# A minibinder against a plant gamma-glutamylcyclotransferase family protein

An aspartate projects from a helix of the target, a gamma-glutamylcyclotransferase family protein from flowering plants (Mesangiospermae), placing a negative charge beside a patch of proline and leucine side chains. An 80-residue minibinder covers this surface with its strands and loops. Every structure and binding effect described here is a computed prediction, not a measurement.

Target sequence: MAIAEGPTKTDSRLIFTYGTLKRGFPNHFLMENLIGAGDVVFVGEYTTVETFPLVCGPYGIPYLINIPGSGNRVRGELYKVKGSGLGPLDDLEGIERGHYERLPLTVAGDDGETVAAEAYFGHRSFGEGMWKRCGESGFEEFTIEMGEKYERKEDRPPNNDFLQNIRDFISNGN

Starting binder: EPDLAEEYEVLAAFFGVDRDEVWLRVRRRGADPDDDDADAFVRVEGEPDSPDRTVTLIDFDEGRRPYRADSVRAEQLEVR

Backbone model:
Amino acid sequence: MAIAEGPTKTDSRLIFTYGTLKRGFPNHFLMENLIGAGDVVFVGEYTTVETFPLVCGPYGIPYLINIPGSGNRVRGELYKVKGSGLGPLDDLEGIERGHYERLPLTVAGDDGETVAAEAYFGHRSFGEGMWKRCGESGFEEFTIEMGEKYERKEDRPPNNDFLQNIRDFISNGN
Amino acid sequence: EPDLAEEYEVLAAFFGVDRDEVWLRVRRRGADPDDDDADAFVRVEGEPDSPDRTVTLIDFDEGRRPYRADSVRAEQLEVR
């Protein structure tokens, strides 16, 4: 059996961001800190090659949903990230808690060149339900106006179970 | 739980997403400063001296490891 080389701590990869980590958005300071530490480099503005749902869930949190062929091509930003920088990013995105999944996609620059990257998609356990809850109508971009509606965790109710919040959000379309 | 200060030195601190969250960039003691594999990140949640404070190393190779809450001093949490 061949041993596939998994990514290592020093290997870099391309991370496509579409939400609050973008420049000018509420959580971008984390990217700035990682850039200052040498773990992240801003590459540029990119757009997904395939279409995907992009919607806002509870508290204005943006979700890209892994249903290729639905939604729109999504505009965002590309960052080159060392494996060491994935720790804080994966933690922010709740990978171990089933909030997001870091999954592959293809993105294109303004010059039309395409590259393989990864993005944080809303977890498969709720993605389809959320897409339907939002009327199967998604955005091309998480805008500044949408970012103004984003509620930081500390401003949310103290009992902050994100999976229950998502389940409640999905059922609230009744 | 192990003592973070025995294994790592703190290089920098920055705010996390939440107000009570501070991230530390740390380096394994004795490591070559040019060895990128020796650096890691530690998430510190909660107020200094709080019994609920948590200190967690989050590293691609080492995974997630809890450390003693008193492993980090208040001055190491000062963000620049």
């Amino acid at each position: 059996m061949a041993i596939a080389e998994g990514p290592t701590k020093t290997d870099s990869r391309l991370i496509f961001t579409y939400g609050t980590l973008k420049r000018g958005f509420p959580n971008h300071f984390l990217m700035e800190n990682l850039i200052g530490a040498g773990d992240v480099v801003f590459v540029g503005e990119y757009t997904t090659v395939e279409t995907f749902p992009l919607v806002c869930g509870p508290y204005g949190i943006p979700y890209l949903i892994n249903i290729p062929g639905s939604g729109n091509r999504v505009r965002g930003e590309l960052y080159k990230v060392k494996g060491s920088g994935l720790g804080p990013l994966d933690d922010l995105e709740g990978i171990e808690r089933g909030h997001y999944e870091r999954l592959p996609l293809t993105v294109a620059g303004d010059d039309g060149e395409t590259v393989a990257a990864e993005a944080y998609f809303g977890h498969r356990s709720f993605g389809e339900g959320m897409w339907k809850r939002c009327g199967e109508s998604g955005f091309e971009e998480f805008t500044i106006e949408m970012g103004e509606k984003y509620e930081r965790k500390e401003d949310r109710p103290p009992n902050n179970d994100f999976l229950q919040n998502i389940r409640d959000f999905i059922s609230n379309g009744n | 739980e192990p003592d973070l200060a025995e294994e790592y030195e703190v290089l920098a601190a920055f705010f996390g997403v939440d107000r009570d969250e501070v991230w530390l960039r740390v380096r394994r003691r004795g490591a070559d400063p040019d060895d990128d594999d020796a650096d890691a990140f530690v998430r510190v949640e909660g107020e200094p001296d709080s019994p609920d404070r948590t200190v967690t190393l989050i590293d691609f190779d080492e995974g997630r490891r809890p450390y003693r809450a008193d492993s980090v001093r208040a001055e190491q949490l000062e963000v620049r």

Each variant is made from, and compared with, the parent sequence, meaning the best design so far. Edited residues always belong to the binder.

## 1. Positions 37 and 43

This variant has glutamine in place of Asp37, whose backbone hydrogen-bonds to target Lys9, and tyrosine in place of Arg43, a strand residue salt-bridged to that helical aspartate, target Asp91. Computed binding goes down sharply, and no reliable complex emerges. Losing the positive charge beside Asp91 is a plausible cause, although the edits are not separated.

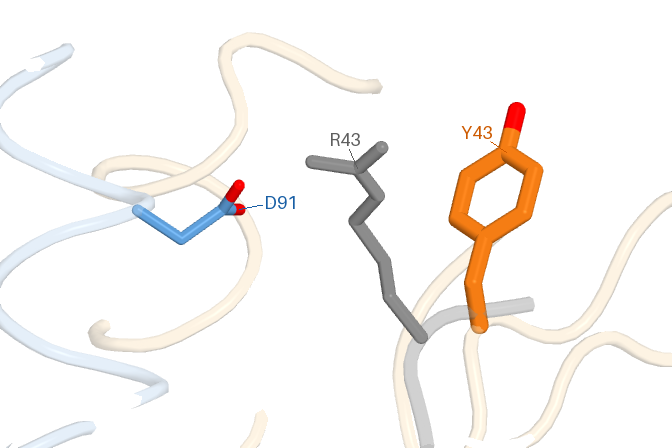
Tyrosine in place of Arg43 near target Asp91, overlaid on the parent pose, with the old side chain gray, the new one orange and the target blue. Each close-up shows one of several predicted models, with close polar atoms joined by dashes; the text goes by what most predictions agree on, which may be fewer bonds.

## 2. Position 36

Glycine stands in place of Asp36, a loop residue that forms a salt bridge with target Lys82. Predicted binding is essentially unchanged, and the parent sequence stays. Gly36 only grazes target Lys9 and Thr10, so the bridge appears dispensable in this setting.

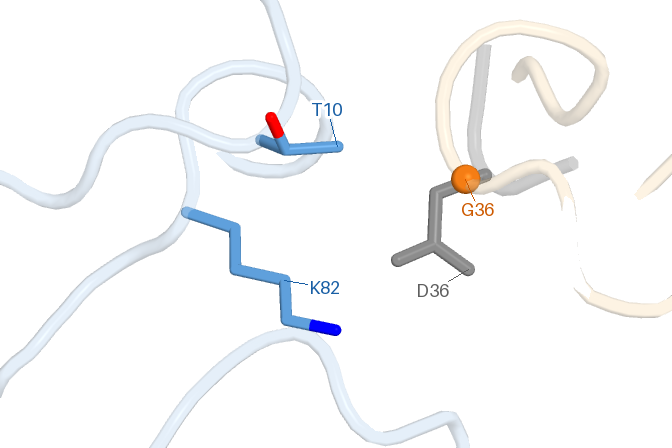
Glycine in place of Asp36, with target Thr10 and Lys82.

## 3. Positions 41 and 61

The edits are tyrosine in place of Phe41, a strand residue resting on target Leu34, Asp39, Ser84 and Pro88, and lysine in place of Asp61, a loop residue against target Lys9. The modelled interaction gets stronger, and both edits enter the parent sequence.

Tyr41 keeps most of the ring's packing and adds a hydrogen bond to target Asp39. Lys61 hydrogen-bonds to the backbone of target Pro7, while binder Asp36 trades its salt bridge for contact with target Thr10. Either new hydrogen bond could contribute.

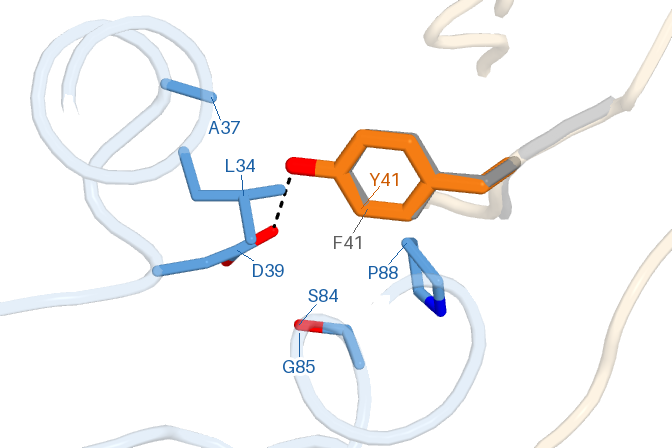
Tyrosine in place of Phe41, among target Leu34, Asp39, Ser84 and Pro88.

## 4. Positions 15 and 41

Valine in place of Phe15, a strand residue that brushes target Phe29 and Asn33, accompanies phenylalanine in place of Tyr41, the hydrogen-bond partner of target Asp39. Predicted binding is weaker. Val15 lies against target Phe29, and Phe41 resumes its earlier packing. Binder Asp36 regains its bridge, but Lys61 loses its hydrogen bond. The result fits a useful role for the tyrosine hydroxyl, though valine may share the cost.

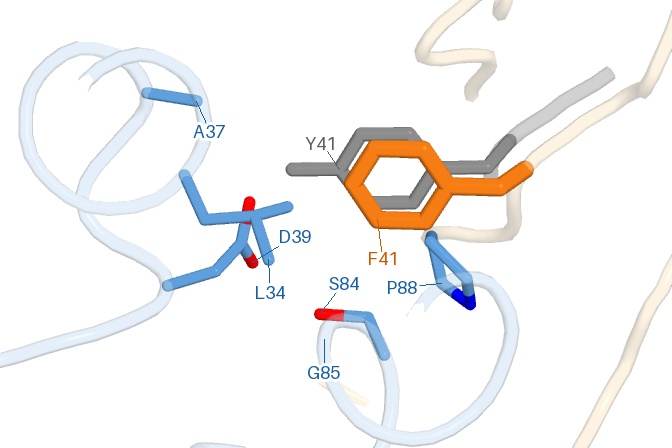
Phenylalanine in place of Tyr41, with target Leu34, Asp39, Ser84 and Pro88.

## 5. Positions 37 and 41

Here histidine is in place of Asp37, now only lightly touching target residues 8 to 10, and alanine is in place of Tyr41, which meets target Leu34, Asp39 and Pro88. The predicted effect is strongly negative, and the binder's placement becomes uncertain. A methyl group probably leaves the ring's space unfilled, while the histidine's contribution is unknown.

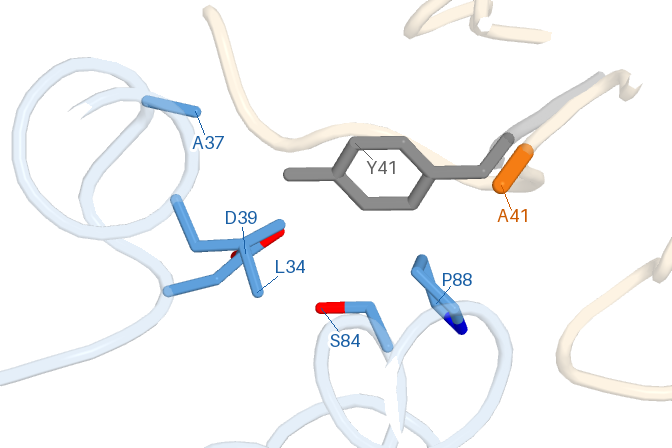
Alanine in place of Tyr41, overlaid on the parent pose beside target Leu34, Asp39 and Pro88.

## 6. Positions 15 and 41

Valine in place of Phe15, at the fringe of target Phe29 and Asn33, now comes with methionine in place of Tyr41, the ring on target Leu34, Asp39 and Pro88. Computed binding goes down steeply, leaving no dependable pose. Variant 4 differs only in having phenylalanine at 41 and loses less, which suggests that a flat ring suits this patch better than a flexible hydrophobic chain.

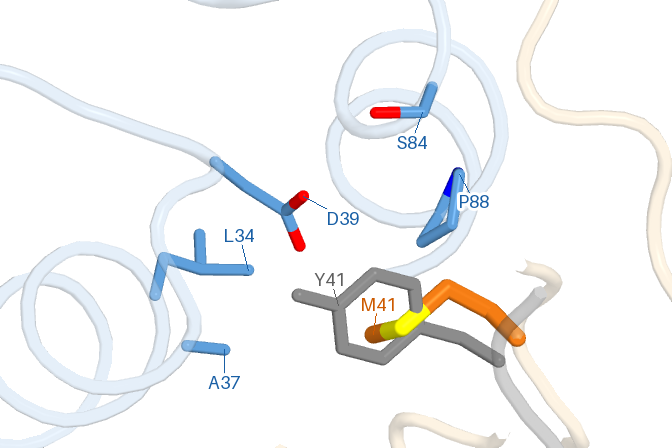
Methionine in place of Tyr41, with target Leu34, Asp39 and Pro88.

## 7. Positions 17 and 21

This variant carries isoleucine in place of Val17, a loop residue against target Asn27 and Leu92, and leucine in place of Glu21, whose negative charge lies near target Asp91. The pair is predicted to weaken binding. The binder adopts a different pose, with Ile17 on target His99 and Leu21 on target Asp91. Any relief of charge repulsion seems to be outweighed, but the shift cannot be assigned to either edit.

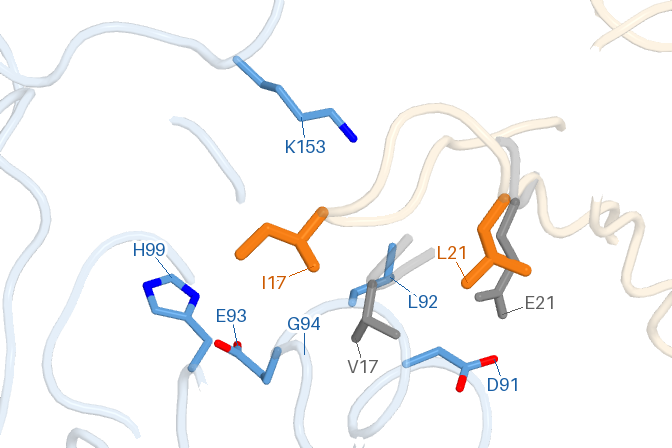
Isoleucine in place of Val17 and leucine in place of Glu21, with the old binder overlaid on the new pose near target Asp91, Leu92 and His99.

## 8. Position 41

The sole edit is isoleucine in place of Tyr41, which covers target Leu34 and Pro88 and hydrogen-bonds to target Asp39. The modelled interaction gets much weaker, and no trustworthy arrangement is found. This loss belongs to position 41 alone. A short, branched side chain presumably replaces neither the ring's broad face nor its polar tip.

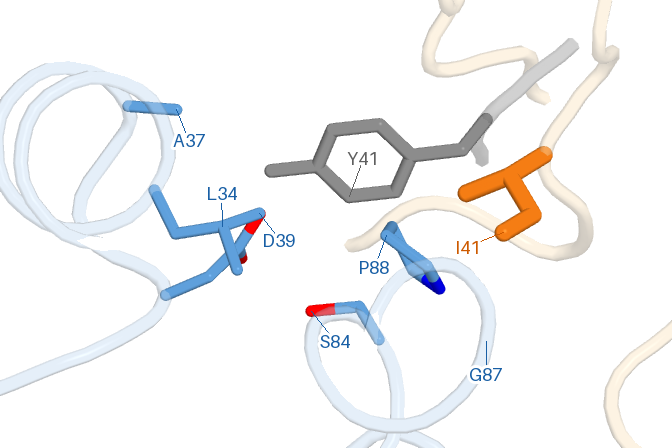
Isoleucine in place of Tyr41, with target Leu34, Asp39, Gly87 and Pro88.

## 9. Positions 16 and 37

Two loops change, with methionine in place of Gly16, which skims target Phe29, and glutamate in place of Asp37, loosely beside target residues 8 to 10. The predicted effect is negative.

Met16 reaches target Phe29, Leu30 and Leu92, and Glu37 meets target Lys9 through packing and a backbone hydrogen bond. However, binder Val17 loses target Leu92, Asp18 stops packing against target Lys153, and Lys61 loses its bond to target Pro7. The new contacts may come at the expense of existing ones.

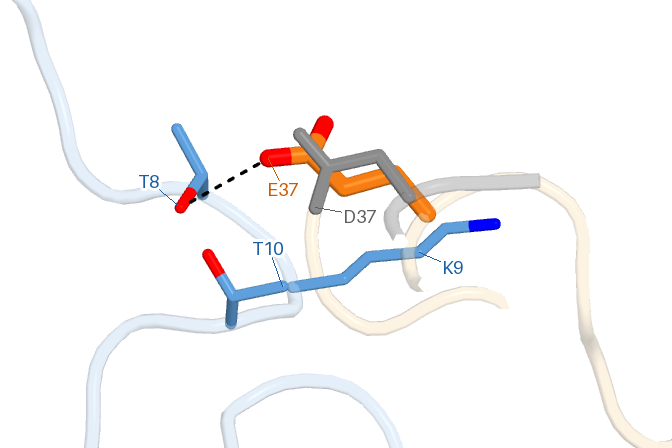
Glutamate in place of Asp37, beside target Thr8, Lys9 and Thr10.

## 10. Position 39

Valine goes in place of the binder's own Asp39, a strand residue in marginal contact with target Lys9. Computed binding goes up, and this variant becomes the parent sequence.

Val39 settles against target Ser84 and makes a backbone hydrogen bond to Lys9. Binder Asp36 recovers its bridge to target Lys82, Lys61 releases target Pro7, and Tyr41 loses its packing with target Asp39 but keeps the hydrogen bond. Valine favors strands and costs less to bury than a carboxylate, and either property could explain the gain.

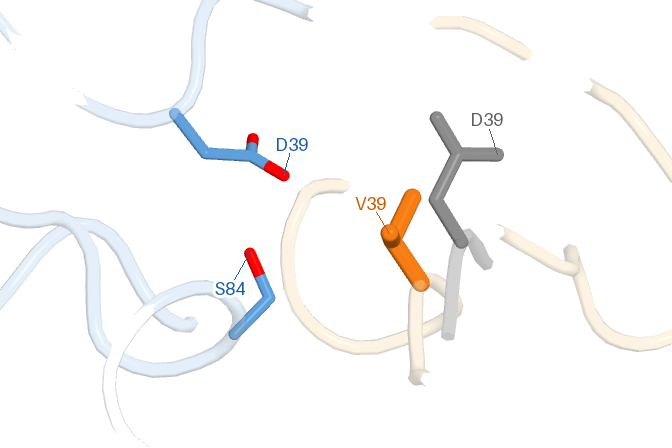
Valine in place of binder Asp39, with target Asp39 and Ser84.

## 11. Positions 25 and 58

Tryptophan in place of Arg25 alters a strand residue that touches target Ala37 and forms a salt bridge with target Asp39. Arginine in place of Ile58 alters another, lying on target Gly87 and Asp91. Predicted binding is far weaker, with no credible pose. The missing charge at 25, or a long polar chain crowded against the helix at 58, could be responsible.

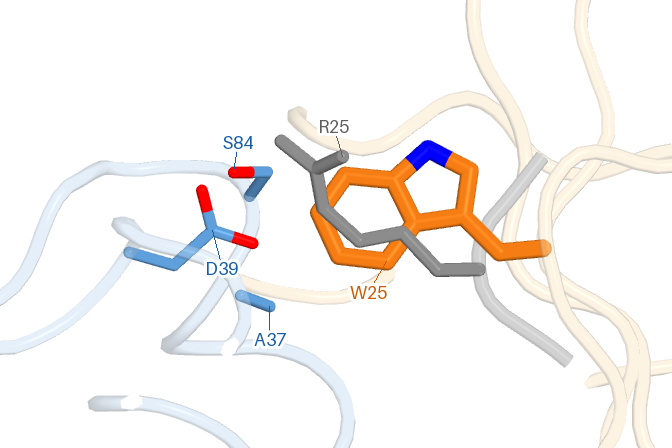
Tryptophan in place of Arg25, overlaid on the parent pose near target Ala37, Asp39 and Ser84.

## 12. Positions 19 and 41

The edits are histidine in place of Arg19, a loop residue against target Glu154, and arginine in place of Tyr41, which contacts target Leu34, Asp39, Ser84 and Pro88. Together they are predicted to weaken binding greatly, and the complex cannot be modelled with confidence. A charge probably fits poorly beside leucine and proline, though His19 may also matter.

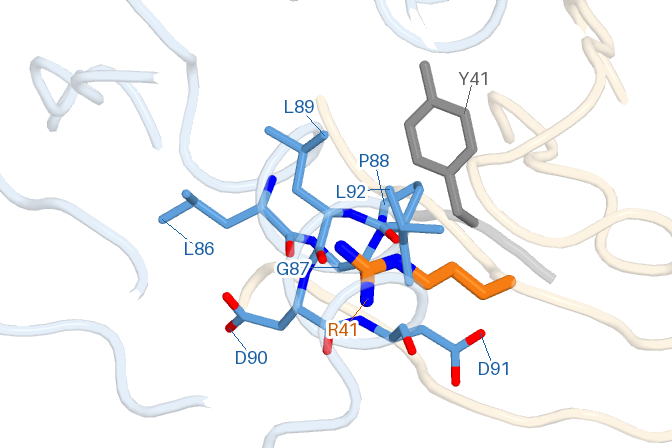
Arginine in place of Tyr41, overlaid on the parent pose with target Leu86 through Leu92.

## 13. Positions 36 and 37

Glutamine sits in place of Asp36, the salt-bridge partner of target Lys82. Tyrosine sits in place of Asp37, which now lies against target Lys9 and hydrogen-bonds to its backbone. The modelled interaction gets far weaker, and the pose is unresolved. Removing two negative charges near target lysines may be costly, as may adding bulk to this loop.

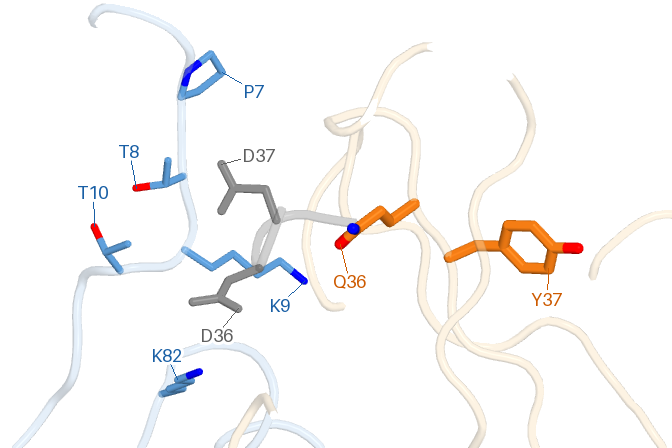
Glutamine in place of Asp36 and tyrosine in place of Asp37, overlaid on the parent pose near target Lys9 and Lys82.

## 14. Positions 43 and 59

This variant has tyrosine in place of Arg43 and glutamine in place of Asp59, residues salt-bridged to target Asp91 and Lys9 respectively. Computed binding goes down a long way, without a reliable docking geometry. Neither replacement can form an ion pair. Tyr43 also appears in variant 1, which points toward a need for the arginine, although it is never edited alone.

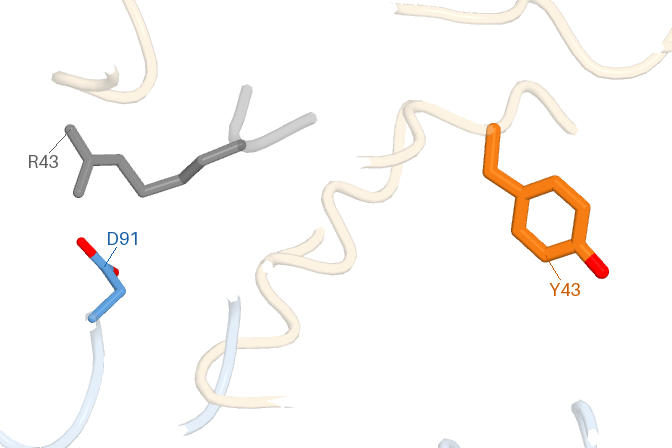
Tyrosine in place of Arg43, overlaid on the parent pose beside target Asp91.

## 15. Positions 36 and 37

Tyrosine is in place of Asp36, which pairs with target Lys82, and glutamine is in place of Asp37, which holds the backbone of target Lys9. The predicted effect is large and negative, and the new contacts are too uncertain to describe. As in variant 13, the loop loses two charges and gains a ring, and either change might disturb its fit.

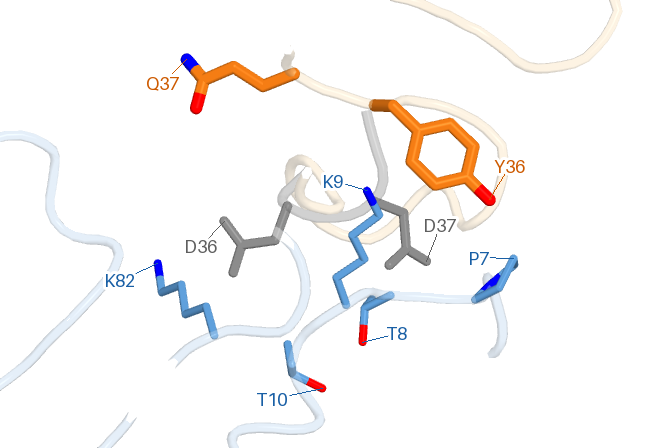
Tyrosine in place of Asp36 and glutamine in place of Asp37, overlaid on the parent pose near target Lys9 and Lys82.

## 16. Positions 15 and 60

Proline appears in place of Phe15, which grazes target Phe29 and Asn33, and in place of Phe60, a loop residue on target Gly83 and Leu86. Predicted binding is stronger, and both prolines join the parent sequence.

Each keeps its predecessor's contacts. Binder Tyr41 again packs against target Asp39, while Asp18 loses its salt bridge to target Lys153 and Val39 its hydrogen bond to target Lys9. These contacts do not explain the gain. Backbone stiffening by one or both prolines is a possibility.

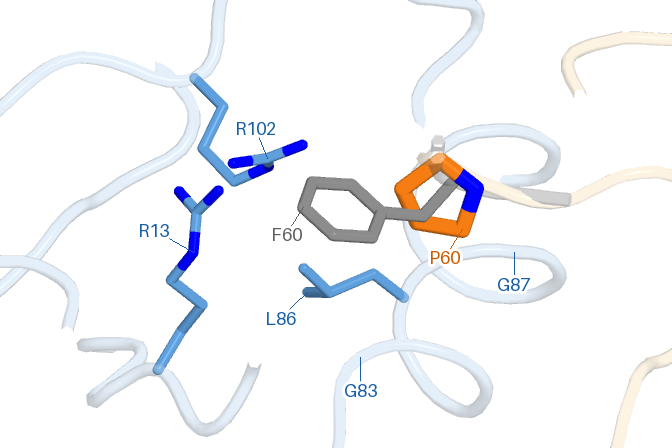
Proline in place of Phe60, with target Arg13, Gly83, Leu86, Gly87 and Arg102.

## 17. Position 36

The single edit is tyrosine in place of Asp36, which rests against target Lys82 in a salt bridge. The modelled interaction gets much weaker, and the edit is not kept. Tyr36 still touches Lys82 but cannot pair with its charge, while binder Asp18 regains its bridge to target Lys153. Since glycine is tolerated here in an earlier parent, the ring's bulk may matter more than the lost charge, or the bridge may count for more in this background.

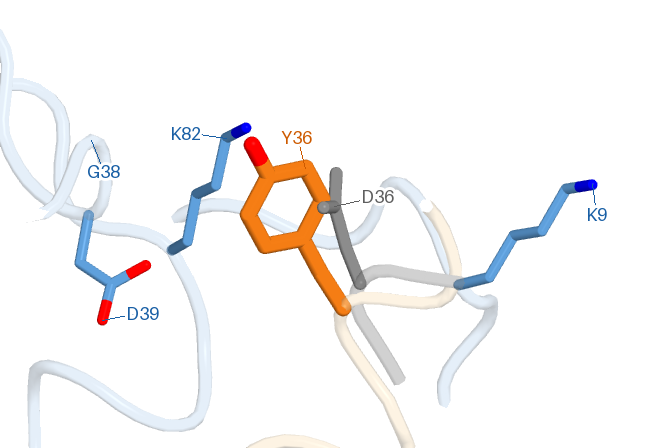
Tyrosine in place of Asp36, with target Lys9, Gly38, Asp39 and Lys82.

## The resulting design

Variant 16 is the best overall, with a confidently modelled interface and far stronger predicted binding than the start. It carries Pro15, Val39, Tyr41, Pro60 and Lys61, the last now salt-bridged to target Asp11.

Final binder: EPDLAEEYEVLAAFPGVDRDEVWLRVRRRGADPDDDDAVAYVRVEGEPDSPDRTVTLIDPKEGRRPYRADSVRAEQLEVR

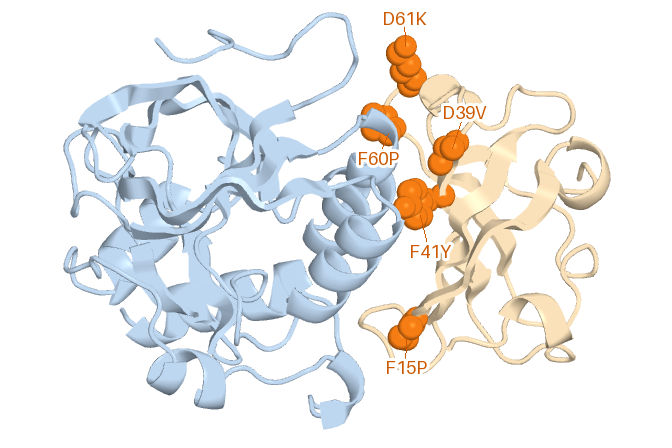
The final complex, with the target pale blue, the binder pale orange and the side chains that differ from the start as orange spheres.

## What this target wants from a binder

The predictions most clearly favor an aromatic ring at binder position 41, preferably tyrosine, covering target Leu34 and Pro88 and hydrogen-bonding to target Asp39. Nearby, at binder position 39, they prefer valine to aspartate. Prolines at 15 and 60 are favored as a pair, and Lys61 together with Tyr41.

The favored designs also match the target's charges: binder Arg43 and Arg64 meet target Asp91, Arg25 meets target Asp39, and Asp36 meets target Lys82. Nonpolar packing comes from binder Phe14 on target Leu30, Val17 on target Leu92, Trp23 on target Pro88 and Ile58 on target Gly87. Most of these roles rest on modelled contacts or paired edits.

The predictions argue against small, aliphatic or charged side chains at 41 and a bulky ring at 36. Less directly, they disfavor giving up Arg25 or Arg43, neutralizing both aspartates at 36 and 37, and enlarging the loop residues at 16 and 17.